Client: The target is desulfoferrodoxin: MAQALEIYKCESCGNIVEVFHAGPGELVCCGSAMKLMVANTVDAAKEKHVPVIEKGNGSITVKVGSVAHPMESAHYIEWIELIADGKVYRAQLAPGQAPEATFPITADKVTAREYCNLHGQWSAEA

The starting nanobody, numbered sequentially, is: QLQLVESGGGLVQPGGSLRLSCEASGFTSSIDLMGWYRQAPGKQRELVAFISDLGNSYYADSVKGRFTISRDNAKNTVYLQMNSLRPEDTAIYYCATDEDGDGYTAEEIEYWGKGTPVTVSS

Here is the predicted structure of the unmutated complex.
Amino acid sequence: MAQALEIYKCESCGNIVEVFHAGPGELVCCGSAMKLMVANTVDAAKEKHVPVIEKGNGSITVKVGSVAHPMESAHYIEWIELIADGKVYRAQLAPGQAPEATFPITADKVTAREYCNLHGQWSAEA
Amino acid sequence: QLQLVESGGGLVQPGGSLRLSCEASGFTSSIDLMGWYRQAPGKQRELVAFISDLGNSYYADSVKGRFTISRDNAKNTVYLQMNSLRPEDTAIYYCATDEDGDGYTAEEIEYWGKGTPVTVSS
């Protein structure tokens, strides 16, 4: 059912969990199965959510998105994750911060994920 | 042709409850954000709550834990369940929609309802 690194959300209370270790059971919150958050990979609206991955000398910067996303109390990017070489790096963001994060790593293939409090999860690979 | 019709407002004692609803009609595409603002006499219109077409919601700090927003995408209808009402919740409540999902400030909102008055008084 669940797989490692999957992100689930309760549609009733809004709890969000990330799976560290997948067992055979079903994830339940508030009496109902939690919903798998499937990341979007293609921008279809004026607001750009698909992460932009910039590899530098000794670091990787993830920006959301090709045009900076709003970072206001009602509408912002809550976190950015970088997944590389079997590791997960996460930056928690708050309103007023730039919609970006820099991770002090070097890797050939990476996946970036981000979560918008109103528009869900988005991802890109580089 | 584009219309937002609010209902459910009224007079209620402190501690009481009201349920507002707003039906959107005449829109040709799905509506990304639906929500509620309120305006007390002599004050600026302020955000109460938003909900996206994915069901993700935001609440102003003053109403968290007391108000619950929900929507029915098939009916293009948004609801606001208001519990534990206080005199400071007295205001005209306006339904608001934004088709593109990039506007949530009063200046950025594309469409407004006529408003439904809510009075909380002892």

Consultant: Every structure and outcome here comes from comparing computed models of the interface, not from measurement.

Client: What does changing binder asparagine 56 to glutamine do? In CDR2, Asn56 hydrogen-bonds to target Lys9 and the backbone of Leu118, and rests against that leucine.

Consultant: The mutant ranks lower, and its binding position is uncertain. Glutamine keeps the amide, but the extra carbon may push it past its partners.

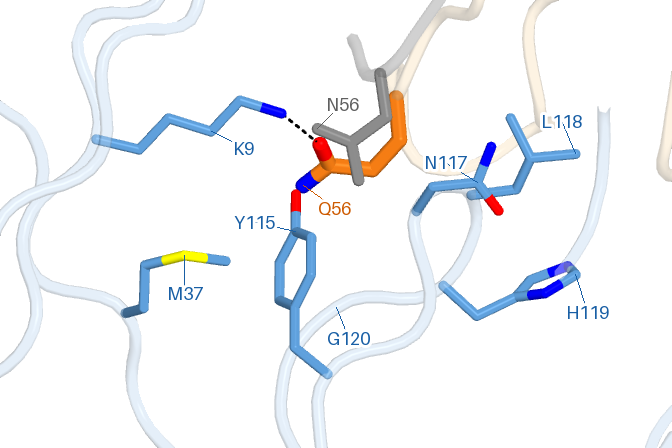
Asparagine 56 to glutamine, with the old side chain gray, the new one orange, and target residues, including Lys9 and Leu118, blue. These views use one predicted model apiece and draw its polar contacts as dashes; a bond that most other predictions lack is treated as absent in the text.

Client: And leucine 54 to isoleucine, where CDR2 lies against target His119?

Consultant: Predicted affinity rises, making this the best design so far. Ile54 still meets His119, while binder Asn56 trades its bond to the target's Leu118 backbone for bonds to Tyr115 and the Asn117 backbone. Branching nearer the main chain may seat the loop more favorably.

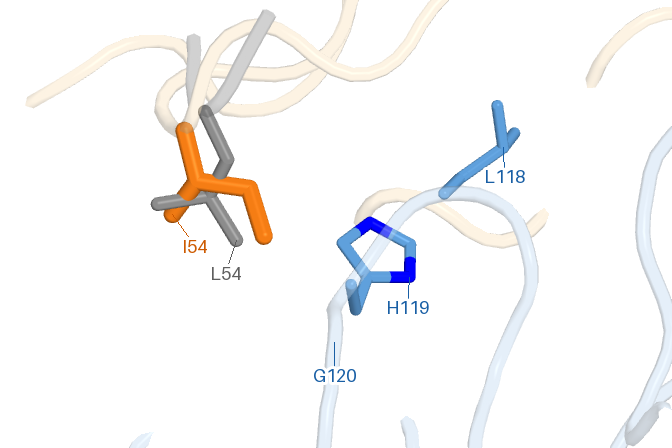
Leucine 54 to isoleucine, beside target Leu118, His119 and Gly120.

Client: With Asn56 now bonded to target Lys9, Tyr115 and Asn117, what about asparagine 56 to isoleucine?

Consultant: Computed binding goes down sharply, and no reliable arrangement emerges. A hydrocarbon side chain cannot form those hydrogen bonds, which probably explains the loss.

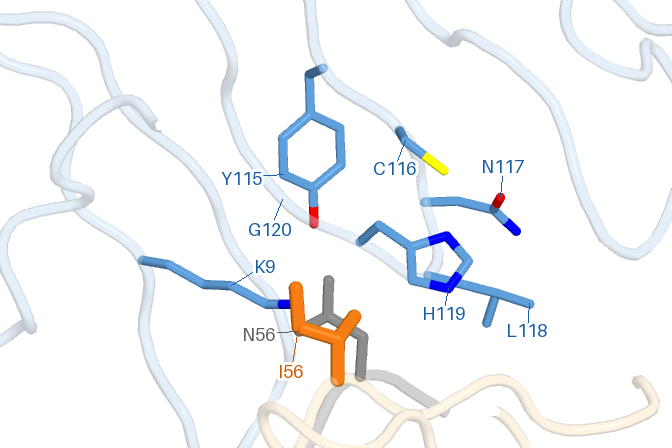
Asparagine 56 to isoleucine, near target Lys9, Tyr115 and Asn117.

Client: In CDR1, Asp32 hydrogen-bonds to target His119. How does aspartate 32 to histidine fare?

Consultant: It ranks lower. His32 finds no lasting partner on the target, perhaps because its ring cannot reproduce the small carboxylate's bonding geometry.

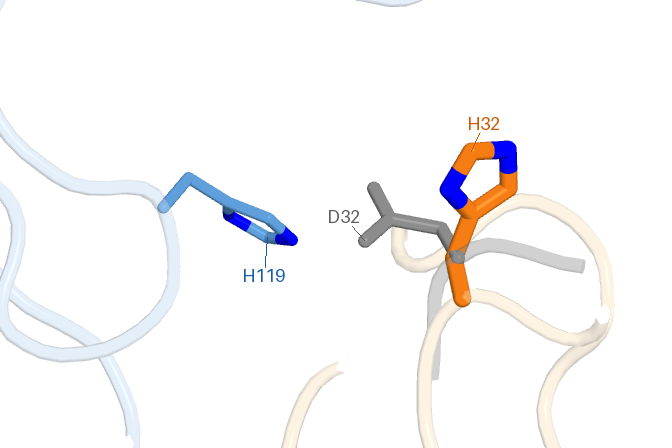
Aspartate 32 to histidine, beside target His119.

Client: Suppose CDR2 takes serine 52 to asparagine, isoleucine 54 to leucine and serine 57 to threonine. Ser52 sits against target Leu118 and bonds to its backbone, Ile54 contacts His119, and Ser57 only grazes Leu118.

Consultant: Predicted affinity is far lower, with no dependable placement of the binder. Leucine undoes the earlier gain and asparagine may crowd the target backbone, but their shares cannot be separated from threonine's.

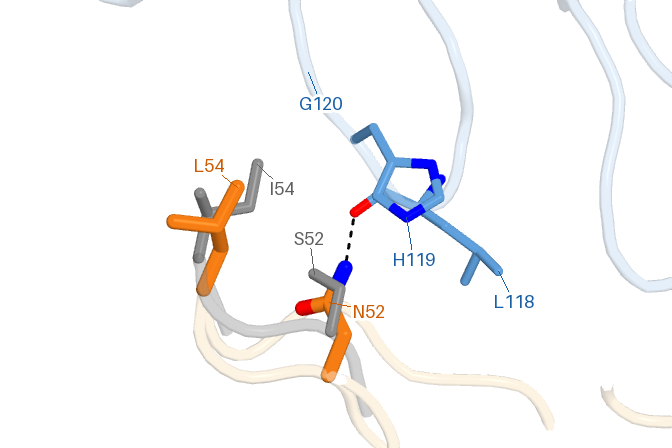
Isoleucine 54 to leucine and serine 52 to asparagine, near target Leu118 and His119.

Client: What about serine 52 to methionine, asparagine 56 to glutamine and tyrosine 58 to isoleucine? The first two positions hydrogen-bond around target Asn117 and Leu118, while Tyr58, also in CDR2, lies on target Ser73 and Ala74.

Consultant: This mutant ranks far lower, and its contacts are unresolved. Disturbing short polar side chains while removing an aromatic ring plausibly spoils the fit, though no single substitution can take the whole blame.

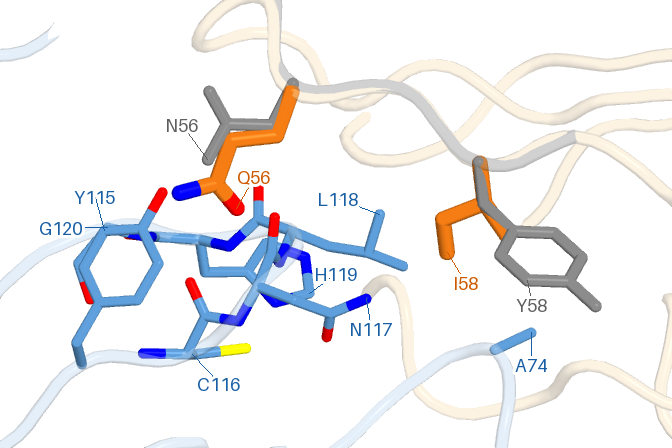
Asparagine 56 to glutamine and tyrosine 58 to isoleucine, laid onto the earlier design's pose near target Ala74, Tyr115 and Leu118.

Client: Binder Ser57 only skims target Leu118. What happens with serine 57 to methionine?

Consultant: Predicted affinity falls. The longer side chain makes no consistent contact with the target, and the contacts do not explain the drop.

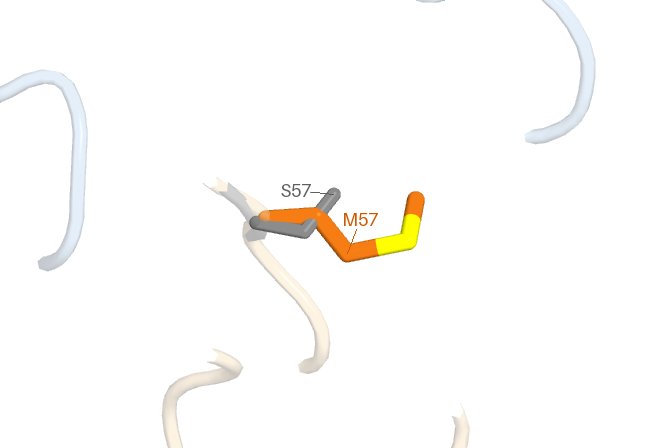
Serine 57 to methionine, with no target residue close enough to draw.

Client: And aspartate 32 to glutamate, at the binder's hydrogen bond to target His119?

Consultant: Computed binding goes down, and the complex is poorly defined. Since the charge is unchanged and histidine also loses ground, aspartate's short reach probably matters.

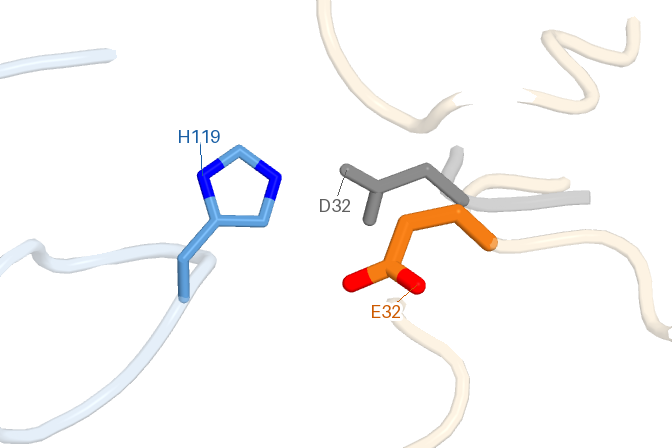
Aspartate 32 to glutamate, beside target His119.

Client: How about serine 52 to asparagine, aspartate 53 to serine and isoleucine 54 to leucine? Ser52 and Ile54 meet target Leu118 and His119, while Asp53 between them has no regular target partner.

Consultant: Predicted affinity falls steeply, leaving no trustworthy pose. The Asn52 and Leu54 pairing again accompanies a large loss, which casts suspicion on it without clearing Ser53.

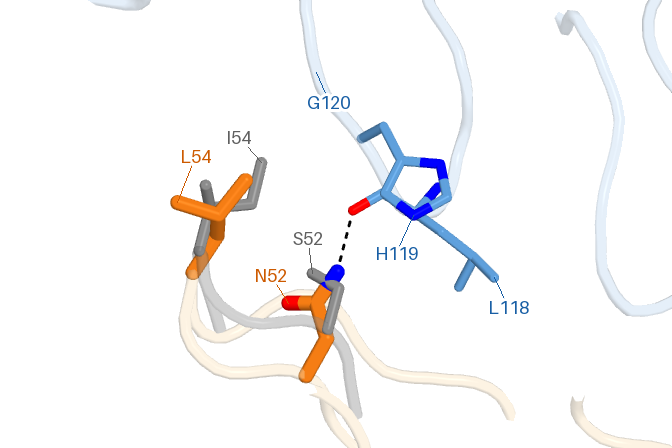
Isoleucine 54 to leucine and serine 52 to asparagine, beside target Leu118, His119 and Gly120.

Client: In CDR3, consider aspartate 102 to glutamate, tyrosine 104 to leucine and glutamate 110 to aspartate. Asp102 brushes target Lys46, Glu47 and His75. Tyr104 hydrogen-bonds to target Glu72 and leans on it and His75, while Glu110 has no stable target contact.

Consultant: The mutant ranks higher, so all three substitutions carry forward. Leu104 contacts target Ala74 and bonds to Glu72 through its own backbone, Glu102 lightly touches target Lys46 and Pro70, and Asp110 stays uninvolved. However, binder Asp100 loses its salt bridge to Lys46, and binder Glu108 approaches the similarly charged Glu72. Leucine may suit the small nonpolar Ala74, but the gain belongs to the set.

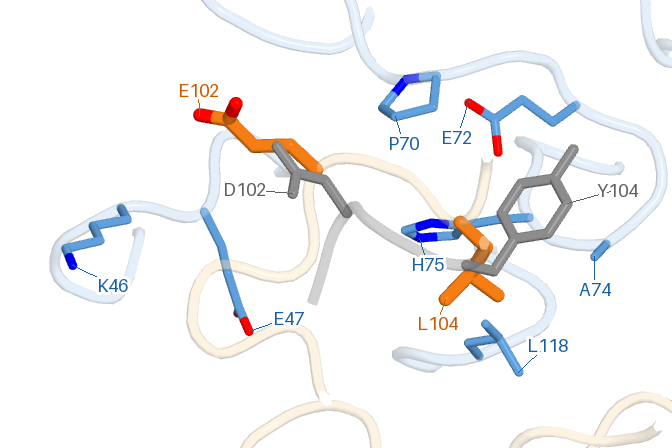
Tyrosine 104 to leucine and aspartate 102 to glutamate, near target Lys46, Pro70, Glu72 and Ala74.

Client: What does asparagine 56 to serine do? Asn56 still bonds to target Lys9, Tyr115 and the Asn117 backbone.

Consultant: Predicted affinity is lower. Ser56 stays against target Leu118 but makes none of those bonds. Serine seems too short, glutamine too long and isoleucine chemically unsuited.

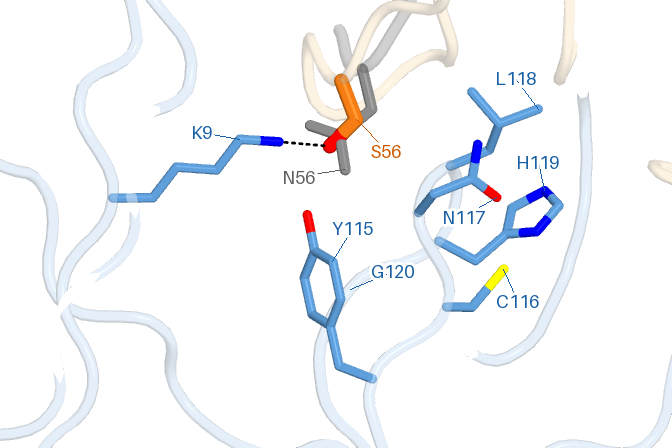
Asparagine 56 to serine, near target Lys9, Tyr115, Asn117 and Leu118.

Client: And isoleucine 54 to leucine alone, at the contact with target His119?

Consultant: It ranks lower than the best design so far. Leu54 keeps that contact, but binder Asn56 gives up its bonds to target Tyr115 and Asn117 and returns to the Leu118 backbone. This reversal supports the idea that residue 54 helps position Asn56.

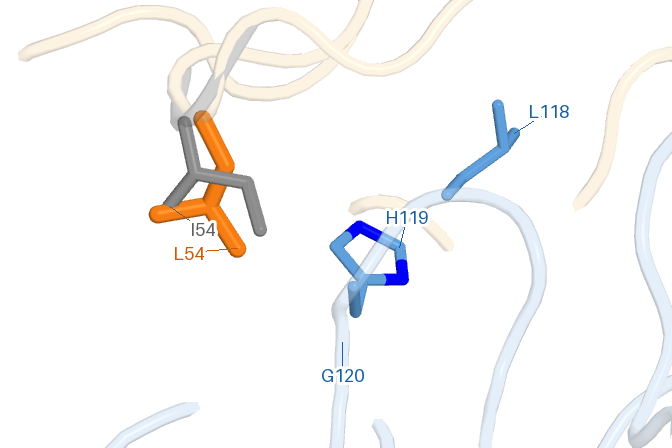
Isoleucine 54 to leucine, beside target Leu118 and His119.

Client: What of isoleucine 54 to asparagine, glutamate 102 to phenylalanine and threonine 105 to lysine? Ile54 rests on target His119. In CDR3, Glu102 skims target Lys46 and Pro70, and Thr105 skims Glu72.

Consultant: Computed binding goes down a long way. Asn54 bonds to the His119 backbone, Phe102 meets target Lys48, and Lys105 hardly reaches Glu72. Binder Asn56 settles against target Asn117, while binder Tyr58 loses target Ser73. The new contacts may not repay the loss of isoleucine's fit, though the cause is not isolated.

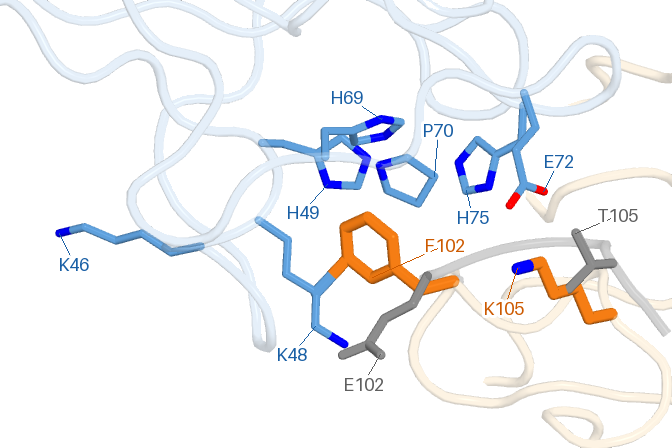
Glutamate 102 to phenylalanine and threonine 105 to lysine, near target Lys46, Lys48, Pro70 and Glu72.

Client: Asp98 in CDR3 has no persistent target contact. What follows from aspartate 98 to proline?

Consultant: Computed binding goes up, and this becomes the best design so far. Pro98 has no steady partner either, but binder Glu102 now rests on target Pro70 and bonds through its own backbone to target His75. Proline restricts backbone motion, so it may hold CDR3 in a helpful shape.

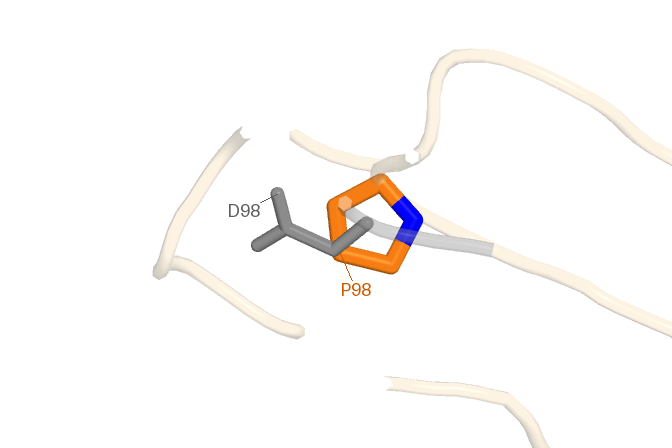
Aspartate 98 to proline, with no target residue near enough to show.

Client: How do aspartate 32 to glutamate, phenylalanine 50 to methionine and tyrosine 58 to histidine fare together? Asp32 bonds to target His119 near the like-charged Glu47, Phe50 in CDR2 grazes target Leu118, and Tyr58 covers target Ser73 and Ala74.

Consultant: Predicted affinity falls. Glu32 loses His119 yet remains near Glu47, Met50 still only grazes Leu118, and His58 keeps just Ala74. Binder Glu102 also slips off target Pro70. Glu32 is already unfavorable alone, so it probably contributes, and the smaller ring at 58 may too.

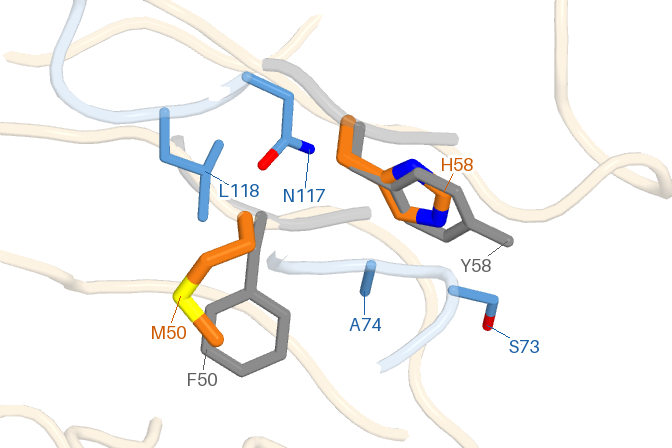
Tyrosine 58 to histidine and phenylalanine 50 to methionine, near target Ser73, Ala74 and Leu118.

Client: And tyrosine 58 to arginine, where the binder's ring lies on target Ser73 and Ala74?

Consultant: That mutant ranks far lower, with no convincing docked position. A flexible, charged side chain is probably a poor replacement for a flat ring over these small residues.

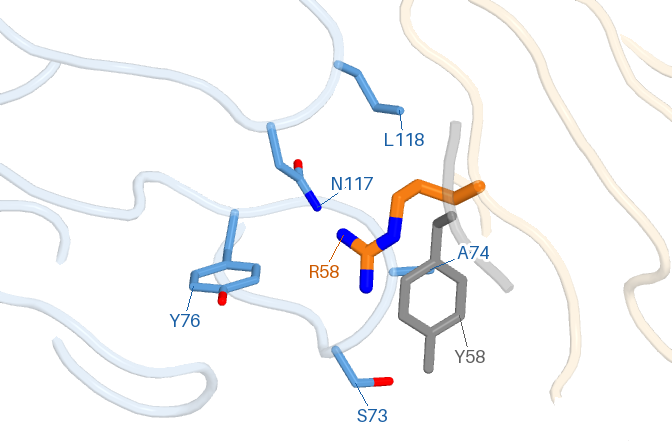
Tyrosine 58 to arginine, near target Ser73, Ala74 and Tyr76.

Client: Which design comes out best overall?

Consultant: It combines leucine 54 to isoleucine, aspartate 98 to proline, aspartate 102 to glutamate, tyrosine 104 to leucine and glutamate 110 to aspartate. Its predicted affinity is far higher than the starting design's, with moderate confidence in the modelled interface.

Its sequence is: QLQLVESGGGLVQPGGSLRLSCEASGFTSSIDLMGWYRQAPGKQRELVAFISDIGNSYYADSVKGRFTISRDNAKNTVYLQMNSLRPEDTAIYYCATPEDGEGLTAEEIDYWGKGTPVTVSS

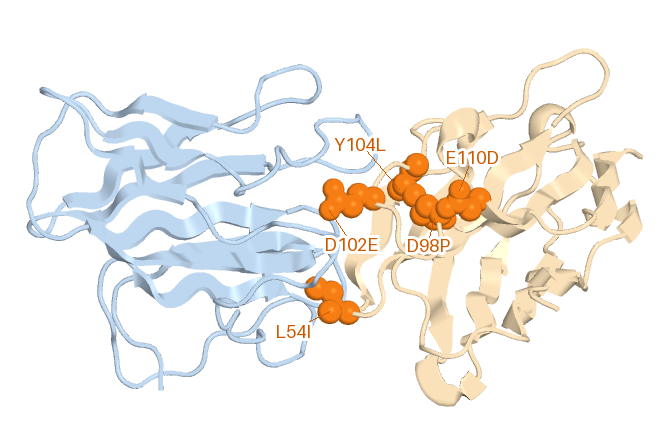
The whole final complex, with the target pale blue, the binder pale orange and side chains that differ from the start as orange spheres.

Client: What does this target want from a binder?

Consultant: The predictions favor a close fit around target Asn117, Leu118 and His119. On the binder, that means asparagine at 56 for hydrogen bonding, isoleucine at 54 against His119, and a short aspartate at 32 bonding to the same histidine. Binder Leu33 and Ser52 also meet Leu118, though the former is never varied and the latter only in combinations. At 58, they favor tyrosine's ring over target Ser73 and Ala74.

In CDR3, they favor proline at 98, probably for loop shape, and Glu102, Leu104 and Asp110 as a set. Glu102 and Leu104 offer backbone hydrogen bonds to target His75 and Glu72, and binder Asp100 again forms its salt bridge to target Lys46 in the final model.

The predictions argue against lengthening, shortening or removing the amide side chain at 56, larger residues at 32, leucine at 54, methionine at 57 and arginine at 58. Even chemically similar substitutions need care here, because reach and branching appear to matter alongside charge and polarity.